# Side-chain swaps in a minibinder against a Theileria equi protein

The starting design is an 84-residue helical minibinder that lays its first two helices against the target, a signal peptide containing protein from Theileria equi strain WA. All structures and binding outcomes here come from computational prediction, and none has been measured experimentally.

Target sequence: MNSVVLISMLVTVQLCYCATSGSYSSSNAVNEEEEEYNHAQKIPVTMDVSNLNPDWFYVESLESGLIDVHSGYFVDEIVDDDDVLWESSEGWRCTHAFIESSSTRTLLVMGFGKGKEYRYQALLKENGEWNEVPMIIASELSIAIGKERVQEQSAAQNIYNA

Starting binder sequence: MTDKELEMFKERIIYFAENKPENASFLKVVINIKAAGATEDQLIKLIDAIDKAIEILESKPPSPTVEEAIEDLKEAKEEVEARL

Computed backbone of the complex, before any changes:
């Protein structure tokens, strides 16, 4: 048994004194210690959706539309260059994002987790501005934006027609 | 959705089943978004990937996380099947 385990046990006892007897009256202090240990092992990073850092994110999977973070990291802030789109509070972390872009607009769907709870939020960038949109229309937006991207790619390949 | 985008997405579904079962709830959301723009052939391929992911999860030691992930992927499969 090393000193890290002993320190965690002492902190657990002190929290029980400071809170109601129920906060550490759980029969399994190992579970709480394991949860804190797992959180301490990951490094918080910022997701910049316009400049994904390949040291932190799997950039090779972007054609799927999924933005996935390397193990060892978690996302606590999402930005688009200088625009802050989301900041972690109350223990929420971003676990994934989905992005669908054309030259004129971008759909971003973010997945957030806190323990066993999860939430979703969809944002749409149009005319340089990000706005929240209902999740219920995310599929329609994704289809429309994907069609715009395909048309743009087709036009680029067929640059000139005599 | 292009066939290239579908194949990359299928690989991510398998990866998440193997490595990140706690993220299946978000994966269900994205599957539904992708399925809305899929052809019938693409829907069939997507169902196959979801089935493989469920098999991977079923081979794991039982836990609340794995059980919830299986349920989420089964719900996603039902939604994709409803589009056929």
């Amino acid at each position: 048994m090393n000193s890290v385990v002993l320190i965690s046990m002492l902190v657990t006892v002190q929290l029980c004194y400071c809170a109601t007897s129920g906060s550490y009256s759980s029969s399994n202090a190992v579970n709480e210690e394991e949860e804190e240990y797992n959180h301490a092992q990951k490094i918080p990073v910022t997701m910049d959706v316009s400049n994904l850092n390949p040291d932190w994110f799997y950039v090779e999977s972007l054609e799927s539309g999924l933005i996935d973070v390397h193990s060892g990291y978690f996302v606590d802030e999402i930005v688009d260059d200088d625009d802050v789109l989301w900041e972690s509070s109350e223990g929420w972390r971003c676990t994934h994002a989905f992005i669908e872009s054309s030259s004129t607009r971008t759909l971003l769907v973010m997945g957030f987790g806190k323990g066993k709870e999860y939430r979703y939020q969809a944002l749409l960038k149009e005319n340089g501005e990000w706005n929240e949109v209902p999740m219920i229309i995310a599929s329609e937006l994704s289809i429309a934006i994907g069609k715009e991207r395909v048309q743009e790619q087709s036009a680029a390949q067929n640059i000139y027609n005599a | 959705m292009t066939d290239k985008e579908l194949e990359m997405f299928k690989e991510r579904i398998i990866y998440f089943a193997e490595n990140k079962p706690e993220n299946a709830s978000f994966l269900k959301v994205v599957i539904n978004i992708k399925a809305a723009g899929a052809t019938e052939d693409q829907l069939i391929k997507l169902i196959d990937a979801i089935d493989k992911a469920i098999e991977i999860l079923e081979s794991k030691p039982p836990s609340p996380t794995v059980e919830e992930a299986i349920e989420d992927l089964k719900e996603a499969k039902e939604e994709v099947e409803a589009r056929l």

Helix 1 runs along target residues Y58 to D68, with binder M8 and F9 supplying nonpolar contact and K4, E5 and R12 forming salt bridges to target E63, R149 and D68, respectively. In the following loop, binder K20 also pairs with D68, and N23 hydrogen-bonds to target H96. Helix 2 covers the target's strands around H96, F98 and Y120. Each variant is made from, and compared with, the best design so far, called the baseline.

## 1. F26->Y

Binder F26, in helix 2, nestles among target H96, A97, V109, G111 and Y120. With tyrosine here, the design is predicted to bind far worse. The new ring keeps only H96, and binder S25 loses a hydrogen bond to Y120, although binder M8 gains target E60. The pocket probably has neither room nor a polar partner for the added hydroxyl.

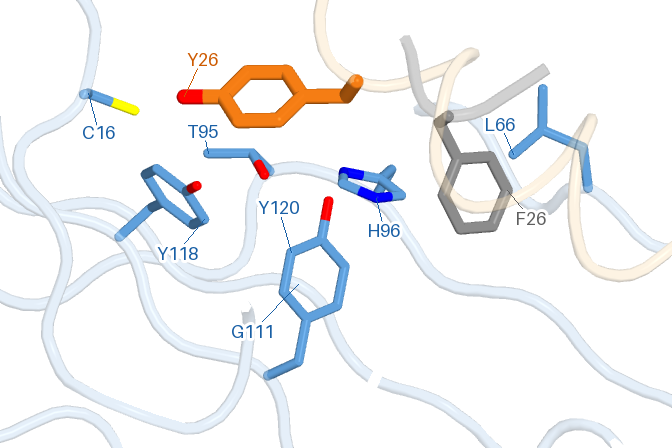
F26->Y with target residues including H96, G111 and Y120, the old side chain in gray, the new in orange and the target's residues in blue. Here and below, any dashes link polar atoms that lie close in one sampled model; the text follows the consensus of the predictions, so the two can differ.

## 2. S25->H

Binder S25, early in helix 2, touches target Y118 and hydrogen-bonds to Y120. The histidine variant comes out ahead in the prediction and becomes the baseline. H25 preserves the hydrogen bonding and rests against both tyrosines. Its flat, polar ring plausibly offers them surface that serine lacks.

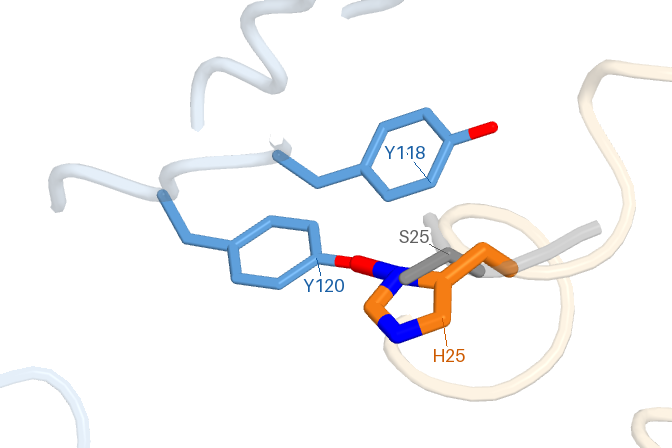
S25->H beside target Y118 and Y120.

## 3. V29->L

One turn further along, binder V29 leans on target Y120. The swap to leucine is predicted to be helpful and is carried forward. L29 keeps Y120 and reaches target M135, while binder F26 gives up a contact with target M110. The longer side chain seems to span a hydrophobic gap.

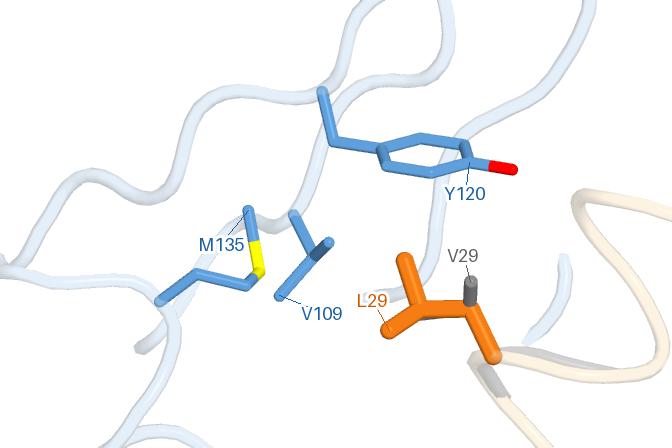
V29->L with target V109, Y120 and M135.

## 4. H25->R and L29->I

Binder H25 engages target Y118 and Y120, and L29 bridges Y120 and M135. Swapping both gives what is expected to be a weaker binder. R25 only grazes Y120, without the hydrogen bonds, and I29 falls short of M135. Isoleucine, like valine, branches near the backbone, which may limit its reach, but either swap could cause the decline.

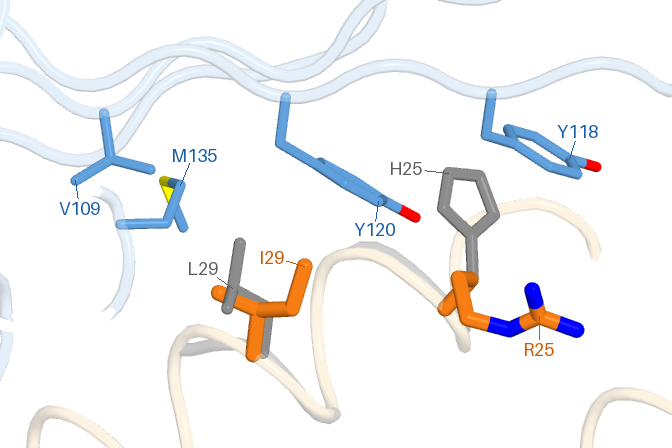
H25->R and L29->I with target V109, Y118, Y120 and M135.

## 5. A53->M

Binder A53 sits in helix 3 and makes no consistent contact with the target. The predicted effect of methionine is negative. M53 is no more engaged, yet binder F26 loses target L66 and V109, while binder K34 gains a salt bridge to target E100. The added bulk may shift the binder's helices, though the contacts do not establish a cause.

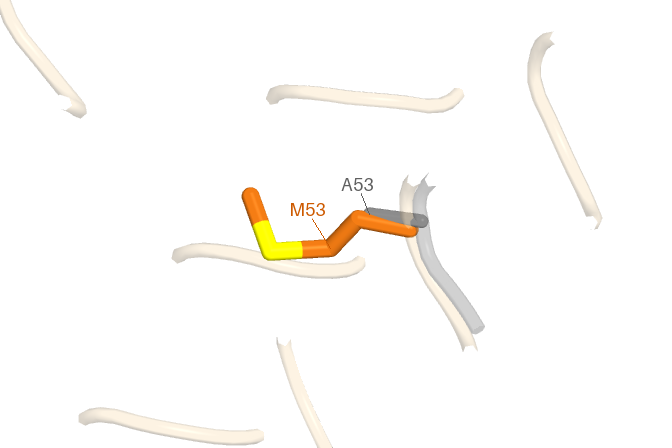
A53->M, with no target residue near enough to be drawn.

## 6. K34->E

Binder K34, in helix 2, lies against target F98 and hydrogen-bonds to the backbone of target S64. Glutamate falls far behind in the prediction, and the binder can no longer be placed reliably. A carboxylate cannot donate lysine's hydrogen bond, and nearby target E100 may repel it.

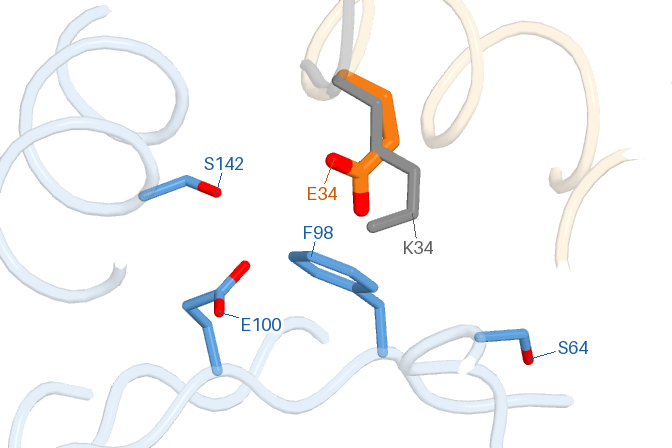
K34->E, overlaid on the earlier design's pose, with target S64, F98, E100 and S142.

## 7. R12->M and F26->L

Binder R12, in helix 1, touches target S61 and L66 and pairs with D68, while F26 fills the pocket between target L66, H96, V109 and Y120. This variant is predicted to bind much worse, and its position on the target is uncertain. Removing a charge and an aromatic ring could each be costly, and their effects cannot be separated here.

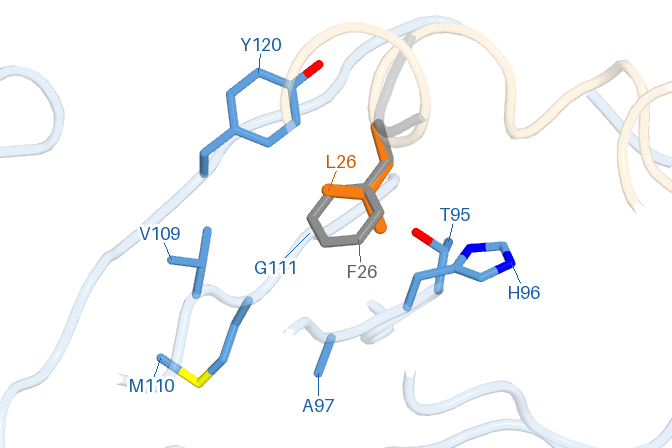
F26->L, overlaid on the earlier design's pose, with target residues including H96, V109 and Y120.

## 8. F26->K

Binder F26, lodged against target L66, H96, A97, V109, G111 and Y120, is now swapped alone. Lysine is predicted to be very harmful, and no dependable binding arrangement emerges. Burying a charge in this largely nonpolar pocket is probably expensive. Together with the tyrosine result, this suggests a close fit to phenylalanine.

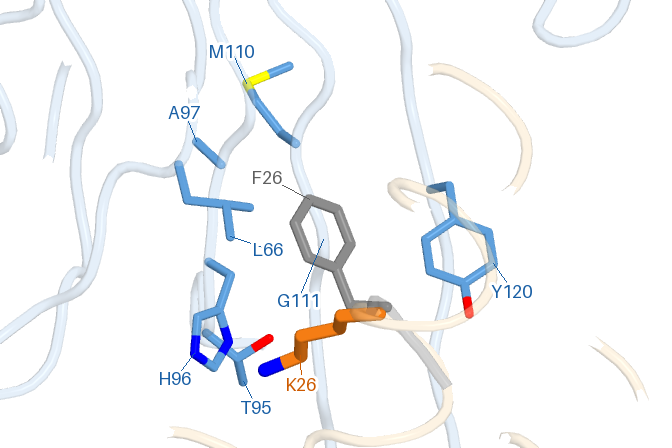
F26->K, overlaid on the earlier design's pose, with target residues including L66, H96 and Y120.

## 9. R12->E and F16->Y

In helix 1, binder R12 forms its salt bridge with target D68, and F16 rests on target H96. The double swap is expected to yield a much weaker binder. E12 retains target S61 and L66 but puts a negative charge beside D68. Y16 adds a hydrogen bond to H96, and binder I33 loses target A138. Charge repulsion is a likely contributor, although neither swap is tested alone.

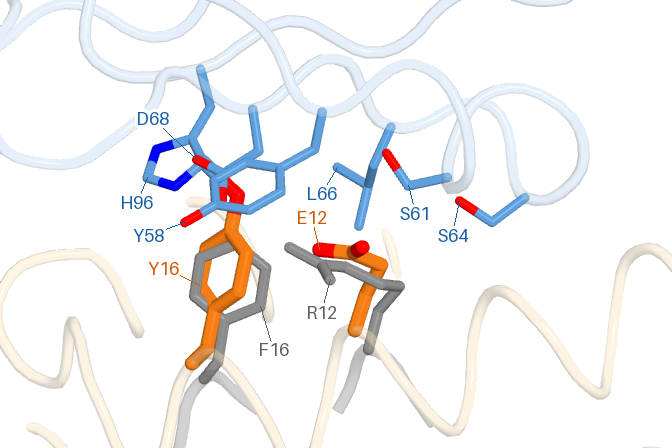
R12->E and F16->Y with target residues including S61, L66, D68 and H96.

## 10. Y15->F and I33->L

Binder Y15, in helix 1, hydrogen-bonds to target Y58, and I33, in helix 2, sits against target F98 and A138. Together these swaps have a strongly negative predicted effect. Lacking the hydroxyl, F15 has no lasting target contact. L33 keeps both partners and adds target S139, while binder F26 loses target V109. The missing hydrogen bond or altered helix 2 packing could be responsible.

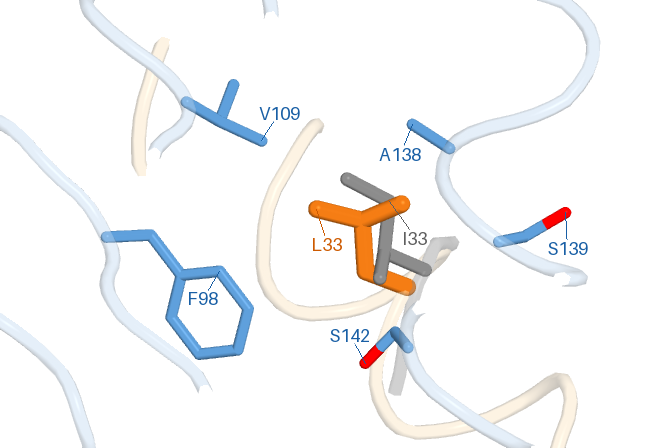
I33->L with target F98, V109, A138, S139 and S142.

## 11. V30->I

Binder V30, in helix 2, meets target L66 and F98. Isoleucine is predicted to be harmless but no improvement, so the baseline stands. I30 has the same partners, and binder F26 loses L66. The site apparently accommodates an extra carbon without net benefit.

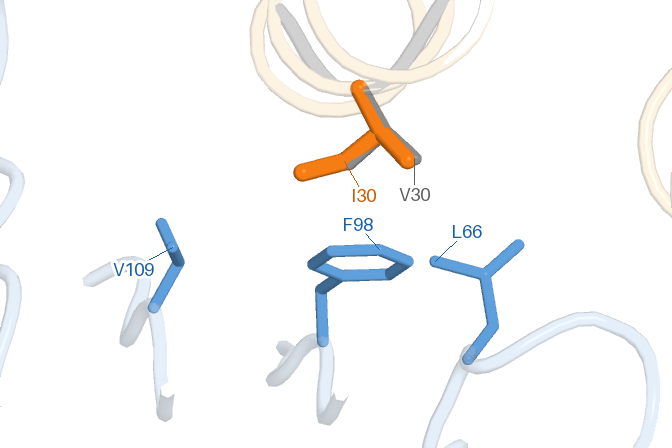
V30->I, the old binder overlaid on the new pose, with target L66, F98 and V109.

## 12. R12->I

Binder R12 combines contact with target S61 and L66 with its salt bridge to D68. Isoleucine alone comes out far behind in the prediction. I12 keeps S61 and L66 but cannot pair with D68. Elsewhere, binder M8 gains target E60, K34 adds contact with target S64, and F26 loses target V109. All three replacements of R12 remove its positive charge, and this isolated swap is the best evidence that the salt bridge matters.

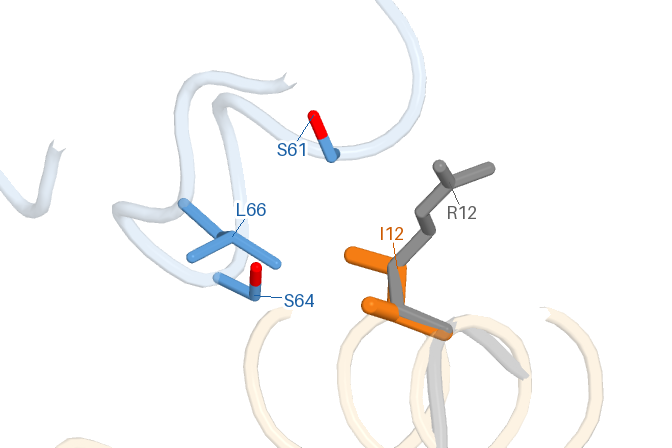
R12->I, the old binder overlaid on the new pose, with target S61, S64 and L66.

## 13. F16->L and D72->H

Binder F16 contacts target H96, whereas binder D72, in helix 4, has no regular target partner. The variant is expected to be a stronger binder, and both swaps enter the baseline. L16 only brushes target L66, D68 and H96, and H72 remains out of steady contact. The contacts do not explain the gain, and neither swap can be credited separately.

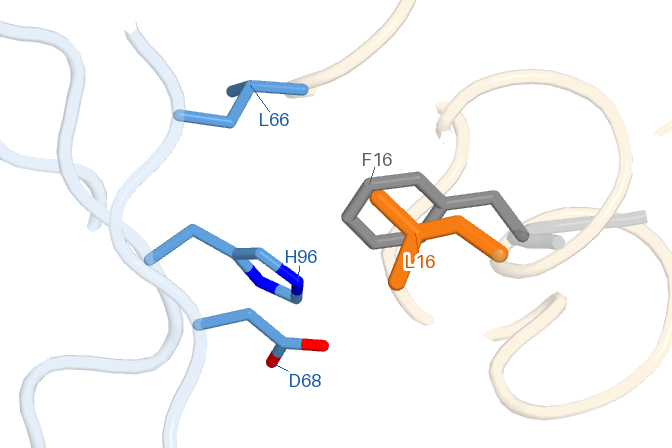
F16->L with target L66, D68 and H96.

## 14. E68->K

Binder E68, in helix 4, makes glancing contact with target K116. Reversing its charge leaves predicted binding essentially unchanged, and the swap is not retained. K68 has no persistent target contact, which suggests that this peripheral pairing contributes little.

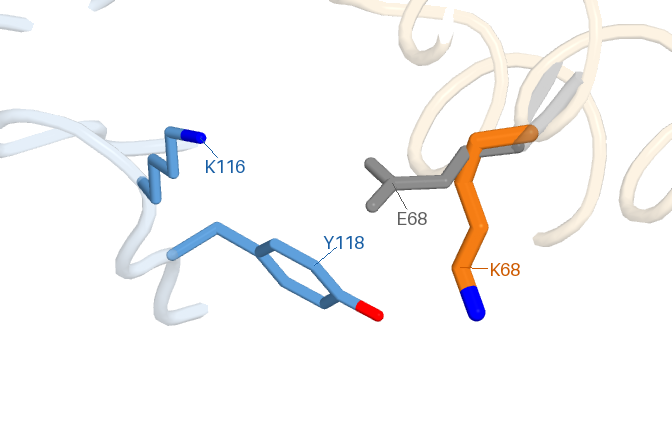
E68->K with target K116 and Y118.

## 15. K34->F

Binder K34 both lies along target F98 and donates a hydrogen bond to the target S64 backbone. With phenylalanine, the design is predicted to bind far worse and finds no reliable placement. A ring might suit F98, but like glutamate it cannot supply that hydrogen bond. Lysine's slender chain and charged tip both seem suited to this spot.

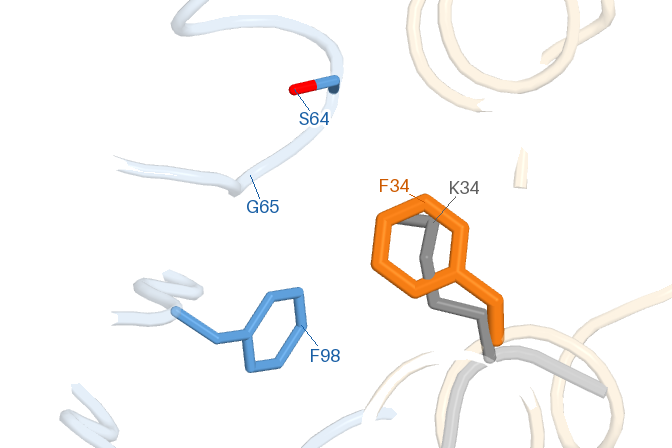
K34->F, overlaid on the earlier design's pose, with target S64, G65 and F98.

## The resulting design

The best design is variant 13, carrying F16->L, S25->H, V29->L and D72->H. It is predicted to bind far better than the start, and its interface is modelled with confidence.

Final binder sequence: MTDKELEMFKERIIYLAENKPENAHFLKLVINIKAAGATEDQLIKLIDAIDKAIEILESKPPSPTVEEAIEHLKEAKEEVEARL

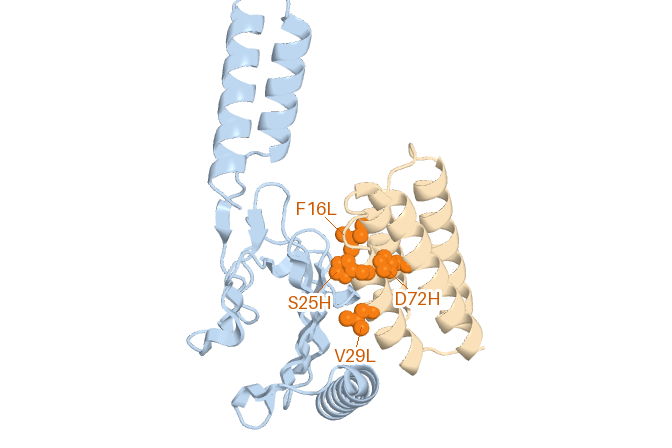
The final complex, with the target in pale blue, the binder in pale orange and side chains that differ from the start as orange spheres.

## What the target wants

The predictions favor a hydrophobic core on binder helix 2. It centers on phenylalanine at 26, in the pocket bounded by target L66, H96, F98, V109 and Y120. Histidine at 25 suits target Y118 and Y120, leucine at 29 reaches target M135, and valine or isoleucine at 30 covers L66 and F98.

Around this core, they favor arginine at binder position 12 for target D68 and lysine at 34 for the target S64 backbone. Binder Y15 and I33 are prudent to keep, and L16 and H72 are supported only as a pair. The other contacts, from binder K4, E5, M8, F9, K20 and N23, persist but are untested.

The predictions disfavor a hydroxyl or charge at binder position 26, and acidic or purely nonpolar replacements at 12 and 34. Added bulk away from the interface also calls for caution, as methionine at binder position 53 is predicted to weaken binding without steadily touching the target.